# Designing a minibinder against a PD-(D/E)XK nuclease family transposase

A tryptophan stands out on the mostly helical surface of this target, a PD-(D/E)XK nuclease family transposase from Robinsoniella, possibly just one domain of it. Leucines, isoleucines and phenylalanines share the site with charged residues. The binder has 72 residues and forms two helices joined by a loop. All structures and binding changes here are a computer model's predictions, not measurements.

Target sequence: MLEPENELLQWAKFLNGKREEDFKEMAEKNEYINEAYQILKNISADDRKRIEYESREKAIRDYNHLIYMAKKEGVEEGMEKGREAGIEAFIQDNTEEGITHERIVEKLQKHFNLDLVSAEEYYEKYR

Starting binder: SAEALRREYRSIVSRLPDRAFAFVRRLFPDFEADGGPDPISPDERRTLVEKAVRAIYTAMQRQFRALLRAQQ

Predicted structure:
Amino acid sequence: MLEPENELLQWAKFLNGKREEDFKEMAEKNEYINEAYQILKNISADDRKRIEYESREKAIRDYNHLIYMAKKEGVEEGMEKGREAGIEAFIQDNTEEGITHERIVEKLQKHFNLDLVSAEEYYEKYR
Amino acid sequence: SAEALRREYRSIVSRLPDRAFAFVRRLFPDFEADGGPDPISPDERRTLVEKAVRAIYTAMQRQFRALLRAQQ
């Protein structure tokens, strides 16, 4: 009996399948699942063949690009961490000298080009 | 009923992103061979998942619409 709940249950079983034969079973019972299953099989075959065909040159180029991007991101992150370490040291030194909260925040805005909100956040963080 | 069908469909679709990734892994055991000699790139892996999600979602939508029409 083809009840609407049965088809949705078939989709749930298909998506939770553990082995390829689980997928085949649902594809045999459900025309819409079968269409998706055939597309999925072709995707895997096409992409595997394409990867094998282009793998050496593309893999080298993609690997080099990923390394370049990772180095670029690391440099940018290091510059930000260096700036934040400078802000921390500045706040701690001024606090040890007895300089007031309001004065330290003014100095932060001027010396590190921070807006008021950011300067207050750093002060609270490192005070 | 149509209301029950809509509720069940939404439940399945809401889980599709997580299940699609797990589904692709089960269909393509080599998909997770990250340390192998010929690993697929992160961009290619994402493309495979996106193609799989699209194929599954499109077929599910077509069947859901057909089921709703059959209720009426």

At the outset, the binder's first helix lies along the target's Leu8, Leu15 and Phe23, while its second helix meets the target's Trp11, Tyr32 and Ile43. Each variant is made from, and compared with, the best binder so far, called the working design.

## 1. L5F and K51R

What happens with L5F in the first helix and K51R in the second? Predicted binding stays about the same, and neither mutation is kept. The pose shifts, but the binder's Phe5 packs on the target's Pro4 and Leu8 just as leucine does. Arginine likewise repeats lysine's contact with the target's Ile43 and its salt bridge to Asp47. Both larger side chains seem simply to inherit the old jobs.

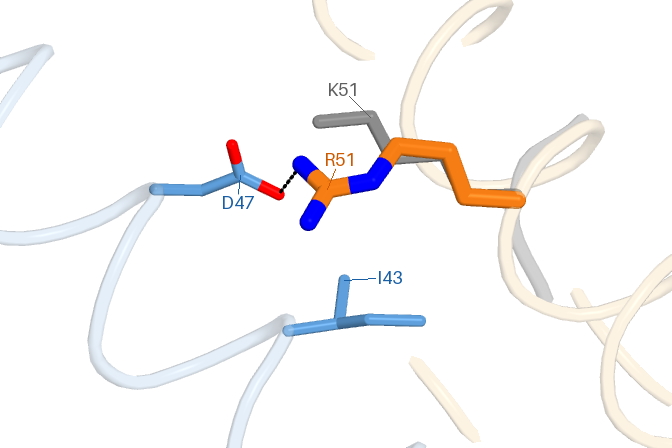
K51R beside the target's Ile43 and Asp47, with the old side chain gray, the new one orange and target residues blue. Only one of the repeated predictions is pictured each time, with dashes for its possible hydrogen bonds; the text goes by what most predictions agree on, which may be fewer bonds.

## 2. F28H

How does a polar ring fare in the binder's loop, with F28H? The model sees little difference in binding, so phenylalanine stays. The old ring rests on the target's Ser44. In a shifted pose, histidine packs against the target's Lys41 and Ile43 and hydrogen-bonds to the backbone of Leu40 and Ile43. Those bonds may only repay the cost of taking polar groups out of water.

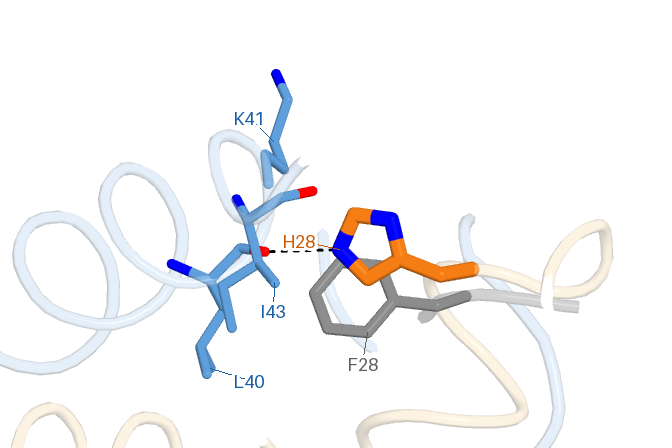
F28H near the target's Leu40, Lys41 and Ile43, with the old binder overlaid on the new pose.

## 3. K51R and L67F

What if K51R is paired with L67F, near the end of the second helix? This variant is predicted to diminish binding and is dropped. The binder's Leu67 touches the target's Pro4, Glu7 and Leu8, whereas phenylalanine reaches only Pro4. The pose moves, and the binder's Ile12 also loses the target's Leu8. Arg51 still forms a salt bridge, now to the target's Asp46. Since K51R was tolerated earlier, a poorly fitting ring at 67 is the likelier cause, though it is never tested alone.

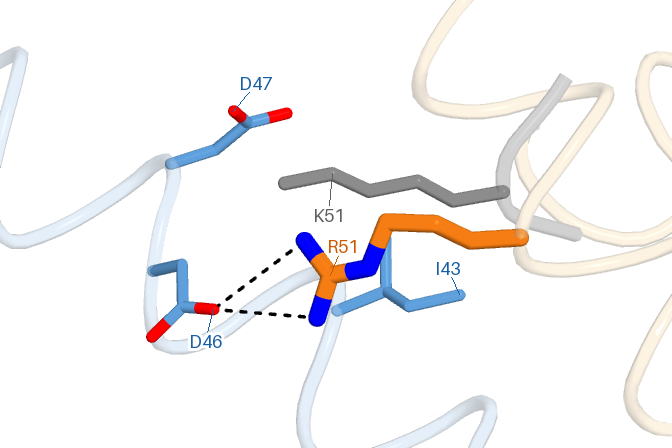
K51R with the target's Ile43, Asp46 and Asp47.

## 4. F28L

What does F28L do in the loop? It leaves predicted binding roughly level, and the working design stands. The pose adjusts, and leucine trades the old contact with the target's Ser44 for a faint brush with Leu40, Lys41 and Ile43. With three different side chains performing alike, binder position 28 appears to contribute little.

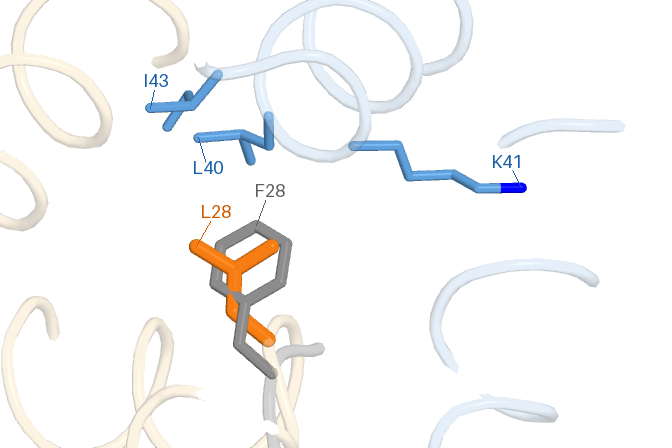
F28L beside the target's Leu40, Lys41 and Ile43, with the old binder superimposed on the new pose.

## 5. S41A and A59G

How do S41A in the loop and A59G in the second helix affect binding? No clear change is predicted, and both are set aside. Binder residue 41 has no lasting target contact in either form. Glycine gives up alanine's packing on the target's Trp11, but the binder repositions so that its Gln63 packs on that ring and its Ala55 reaches the target's Leu40. These gains may offset the missing methyl group.

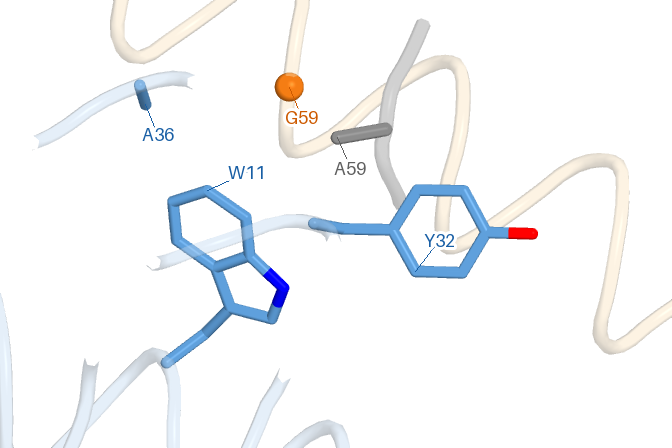
A59G with the target's Trp11, Tyr32 and Ala36.

## 6. R26I

What follows from R26I, late in the first helix? The mutation is predicted to boost binding and enters the working design. Arginine lies against the target's Lys18 and Phe23. Isoleucine keeps both contacts and adds the target's Arg19 and Glu20. As the pose shifts, the binder's Ile12 reaches the target's Trp11 and the binder's Arg19 hydrogen-bonds to the backbone of the target's Leu15, though some packing is lost elsewhere.

A compact hydrophobic side chain plausibly suits the target's phenyl ring and the carbon stems of its charged neighbors. The swap also removes a positive charge from beside the target's Lys18 and Arg19.

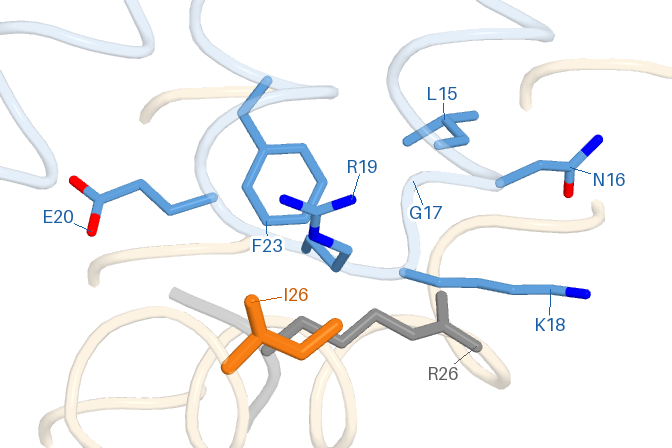
R26I against the target's stretch from Leu15 to Glu20, along with Phe23.

## 7. F23I and I40W

What comes of F23I in the first helix together with I40W in the loop? The pair is predicted to boost binding, and both mutations are carried forward. The binder's Ile23 keeps the old ring's contacts with the target's Leu15 and Phe23 but lets go of Phe14. At binder position 40, where isoleucine has no stable partner, tryptophan packs on the target's Arg48. That arginine also gains a salt bridge from the binder's Asp38 and a hydrogen bond from its Pro39 backbone.

Aromatic rings pair well with arginine, so a better anchored loop is a reasonable explanation, but this variant cannot divide the credit.

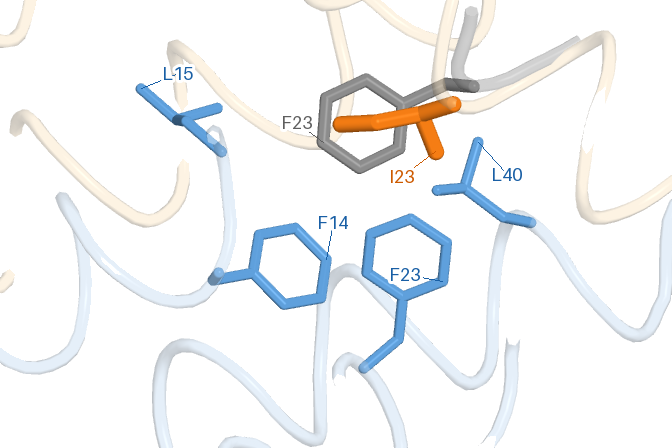
F23I among the target's Phe14, Leu15, Phe23 and Leu40, with the old binder laid over the new pose.

## 8. I23Y

What if a ring returns to position 23, through I23Y? The model predicts that this diminishes binding, so isoleucine remains. Tyrosine keeps the contacts with the target's Leu15 and Phe23, adds Phe14, and hydrogen-bonds to the backbone of Phe14 and Leu15. Meanwhile, the binder's Ile56 loses the target's Trp11, and its Tyr9 loses the target's Leu8. A bulky ring with a polar tip may sit badly in this hydrophobic patch, despite the extra local contacts.

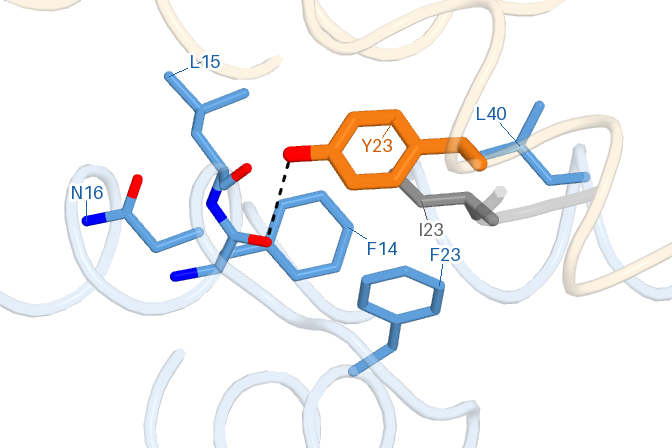
I23Y with the target's Phe14, Leu15, Asn16, Phe23 and Leu40.

## 9. A52G

Does A52G in the second helix make a difference? Predicted binding hardly moves, and alanine is retained. Either residue only grazes the target's Leu40, so the methyl group seems to add little. The binder's Ile56 again loses the target's Trp11, which suggests that this loss alone does not explain the tyrosine result.

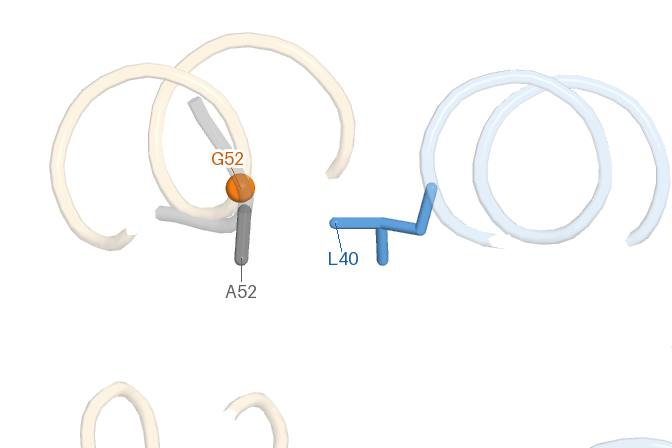
A52G next to the target's Leu40.

## 10. P17R, E50R and M60L

How does the binder respond to P17R in the first helix, with E50R and M60L in the second? Binding is predicted to hold steady, and none is adopted. The binder's Pro17 touches the target's Ile67, and its Glu50 lies against the target's Tyr63 and like-charged Asp62. Neither arginine finds a lasting partner. Leu60 keeps methionine's contact with the target's Trp11 but loses Leu15. Any relief from charge repulsion may be canceled by lost packing.

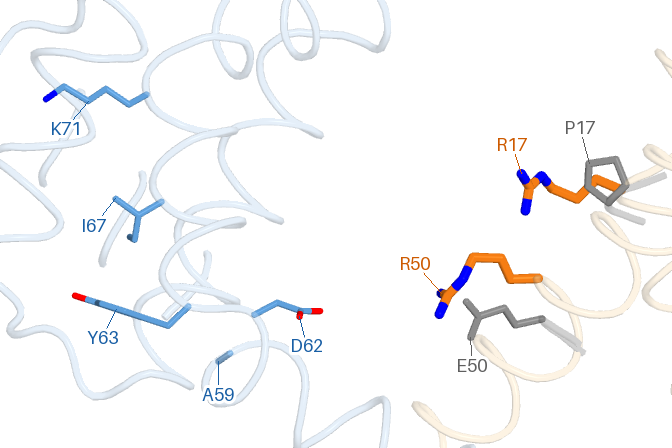
E50R and P17R with the target's Ala59, Asp62, Tyr63, Ile67 and Lys71.

## 11. P17R and R65E

And if P17R comes with R65E in the second helix? The prediction is essentially unchanged, as is the working design. Arg17 gives up proline's contact with the target's Ile67 and only skims Lys71. Binder residue 65 engages no target residue consistently with either charge, which may be why the reversal is tolerated.

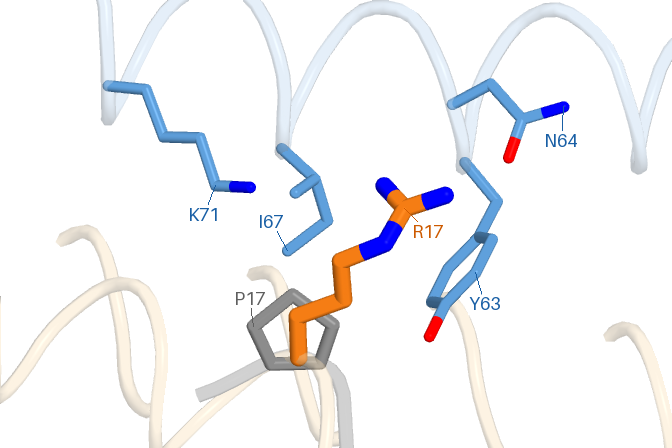
P17R near the target's Tyr63, Asn64, Ile67 and Lys71.

## 12. A4R

What does A4R do at the start of the first helix? It has no appreciable effect on predicted binding and is left out. Neither alanine nor arginine holds a steady contact with the target. Although the target's Glu5 is nearby, no salt bridge forms, so an opposite charge in the vicinity seems insufficient.

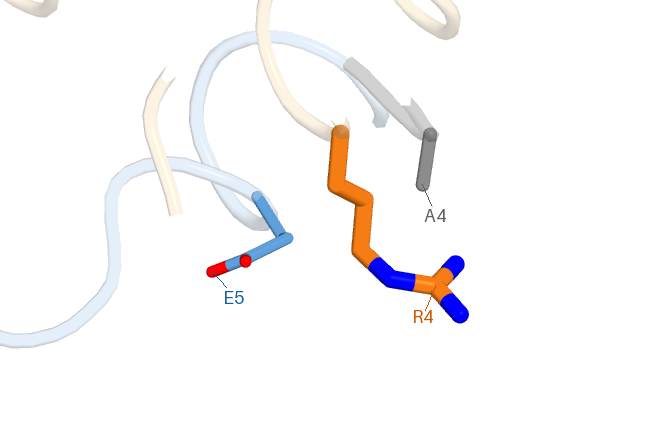
A4R and the target's Glu5.

## 13. L5K, L27M and R65K

Where do L5K and L27M in the first helix, plus R65K in the second, leave the design? Predicted binding comes out much the same, and all three are passed over. Met27 keeps leucine's contacts with the target's Glu20, Phe23 and Leu40 and extends to Tyr37 and Lys41. Lys5 loses the target's Pro4 and scarcely meets Leu8, while binder residue 65 stays out of contact. A gain at 27 could be hiding a loss at 5, or neither may matter much.

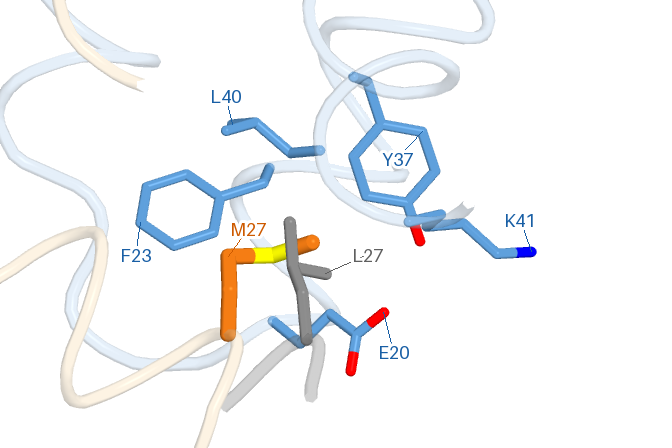
L27M with the target's Glu20, Phe23, Tyr37, Leu40 and Lys41.

## 14. R19Q and F64L

What about R19Q and F64L, one in each helix? Together they make little predicted difference to binding and are not kept. Glutamine preserves arginine's packing on the target's Leu15 and adds a hydrogen bond to Asn16. Binder residue 64 has no firm contact before or after. The binder's Ile12, however, slips off the target's Leu8 and Ala12, perhaps offsetting the new bond.

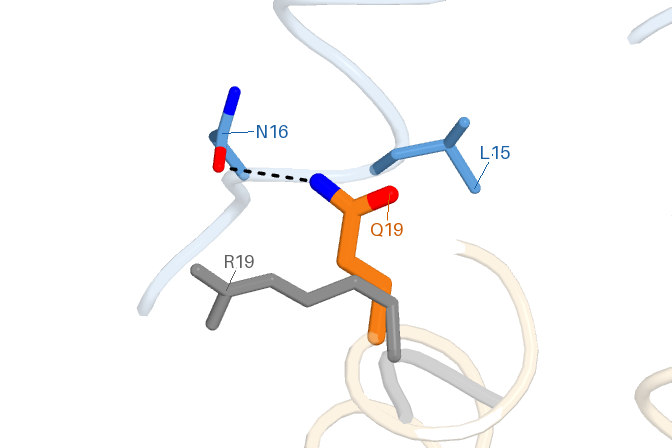
R19Q beside the target's Leu15 and Asn16.

## 15. E8I, F28L and M60L

What happens when E8I in the first helix joins F28L and M60L? The combination is predicted to boost binding, and all three pass into the working design. Like glutamate, the binder's Ile8 packs on the target's Leu8, and it adds Glu5. Leu28 leaves the target's Ile43 and barely reaches Ser44, while Leu60 holds the target's Trp11 but not Leu15. The binder's Gln63 also gains a hydrogen bond to the target's Glu7.

Isoleucine plausibly suits a spot between a leucine and an acid better than glutamate does. F28L and M60L appeared in earlier neutral variants, which points toward E8I, though no variant isolates it.

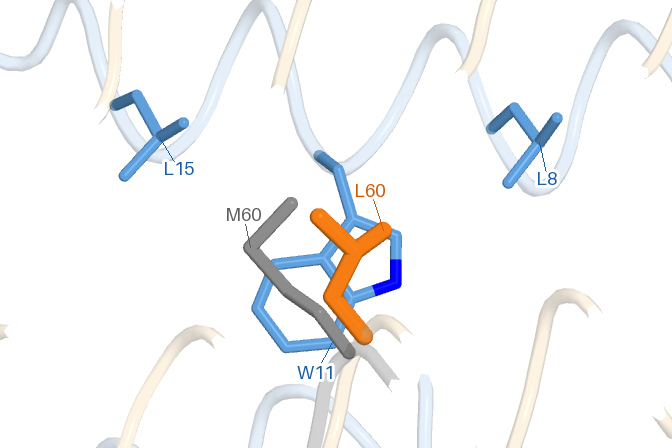
M60L with the target's Leu8, Trp11 and Leu15.

## 16. W40Y

How does the loop take W40Y? Modelled binding is about equal, and tryptophan stays. The larger ring spans the target's Arg48 and Ile51, while tyrosine touches only Arg48. Either aromatic seems to serve, suggesting that the arginine is the more important partner.

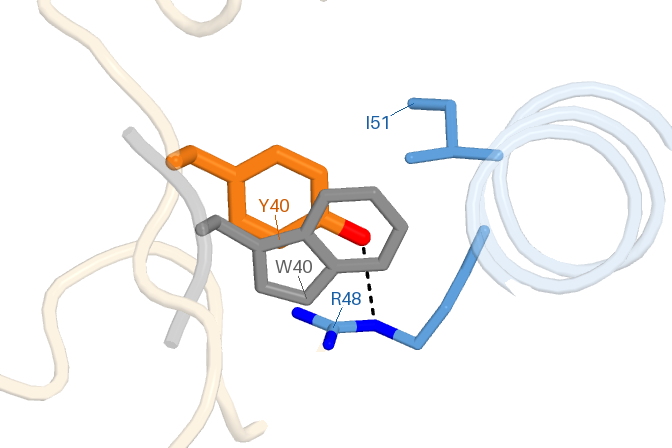
W40Y against the target's Arg48 and Ile51.

## 17. R15L and A59Q

What is the effect of R15L in the first helix and A59Q in the second? Neither a boost nor a drop in binding is predicted, so the working design is unaltered. Binder residue 15 lacks a consistent contact either way. Glutamine keeps alanine's contact with the target's Trp11 and adds Tyr32, Glu35 and Ala36, but the binder's Arg62 loses its salt bridge to that glutamate. One interaction may simply replace another.

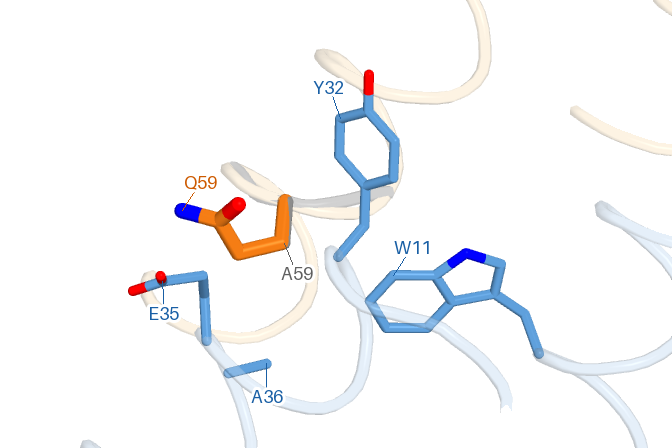
A59Q among the target's Trp11, Tyr32, Glu35 and Ala36.

## What this target wants

The best design overall is variant 15, carrying E8I, F23I, R26I, F28L, I40W and M60L. It is predicted to bind far better than the starting binder, and its interface is modelled with confidence.

Final binder: SAEALRRIYRSIVSRLPDRAFAIVRILLPDFEADGGPDPWSPDERRTLVEKAVRAIYTALQRQFRALLRAQQ

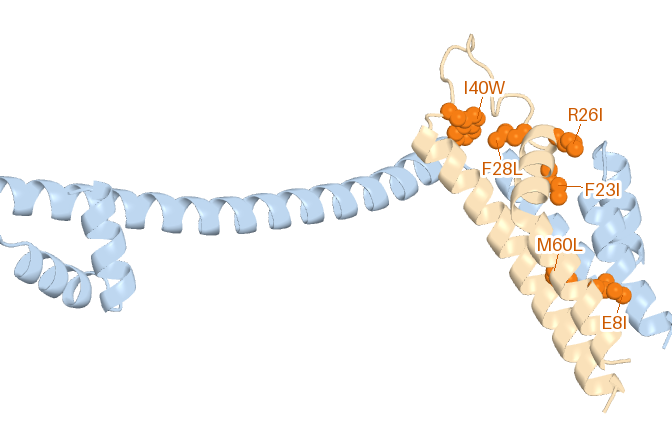
The final complex, with the target pale blue, the binder pale orange and side chains that differ from the start as orange spheres.

The predictions favor aliphatic side chains along the binder's first helix. Leu5, Ile8 and Ile12 cover the target's Leu8, while Leu16, Ile23, Ile26 and Leu27 cover the target's Leu15, Phe23 and Leu40. Isoleucine at 26 has the most direct support. In the loop, an aromatic at 40 suits the target's Arg48.

On the second helix, the favored design surrounds the target's Trp11 with hydrophobic Ile56, Ala59 and Leu60. The binder's Gln63 hydrogen-bonds to the target's Glu7, Trp11 and Asn30, and its Lys51 and Arg62 form salt bridges to the target's Glu54 and Glu35. These polar pairings rest mainly on the modelled structure.

Binder positions 28, 59 and 65 appear tolerant. The predictions argue against tyrosine at 23, arginine at 26 and probably phenylalanine at 67. They favor well-fitted hydrophobic packing over added bulk or extra hydrogen bonds.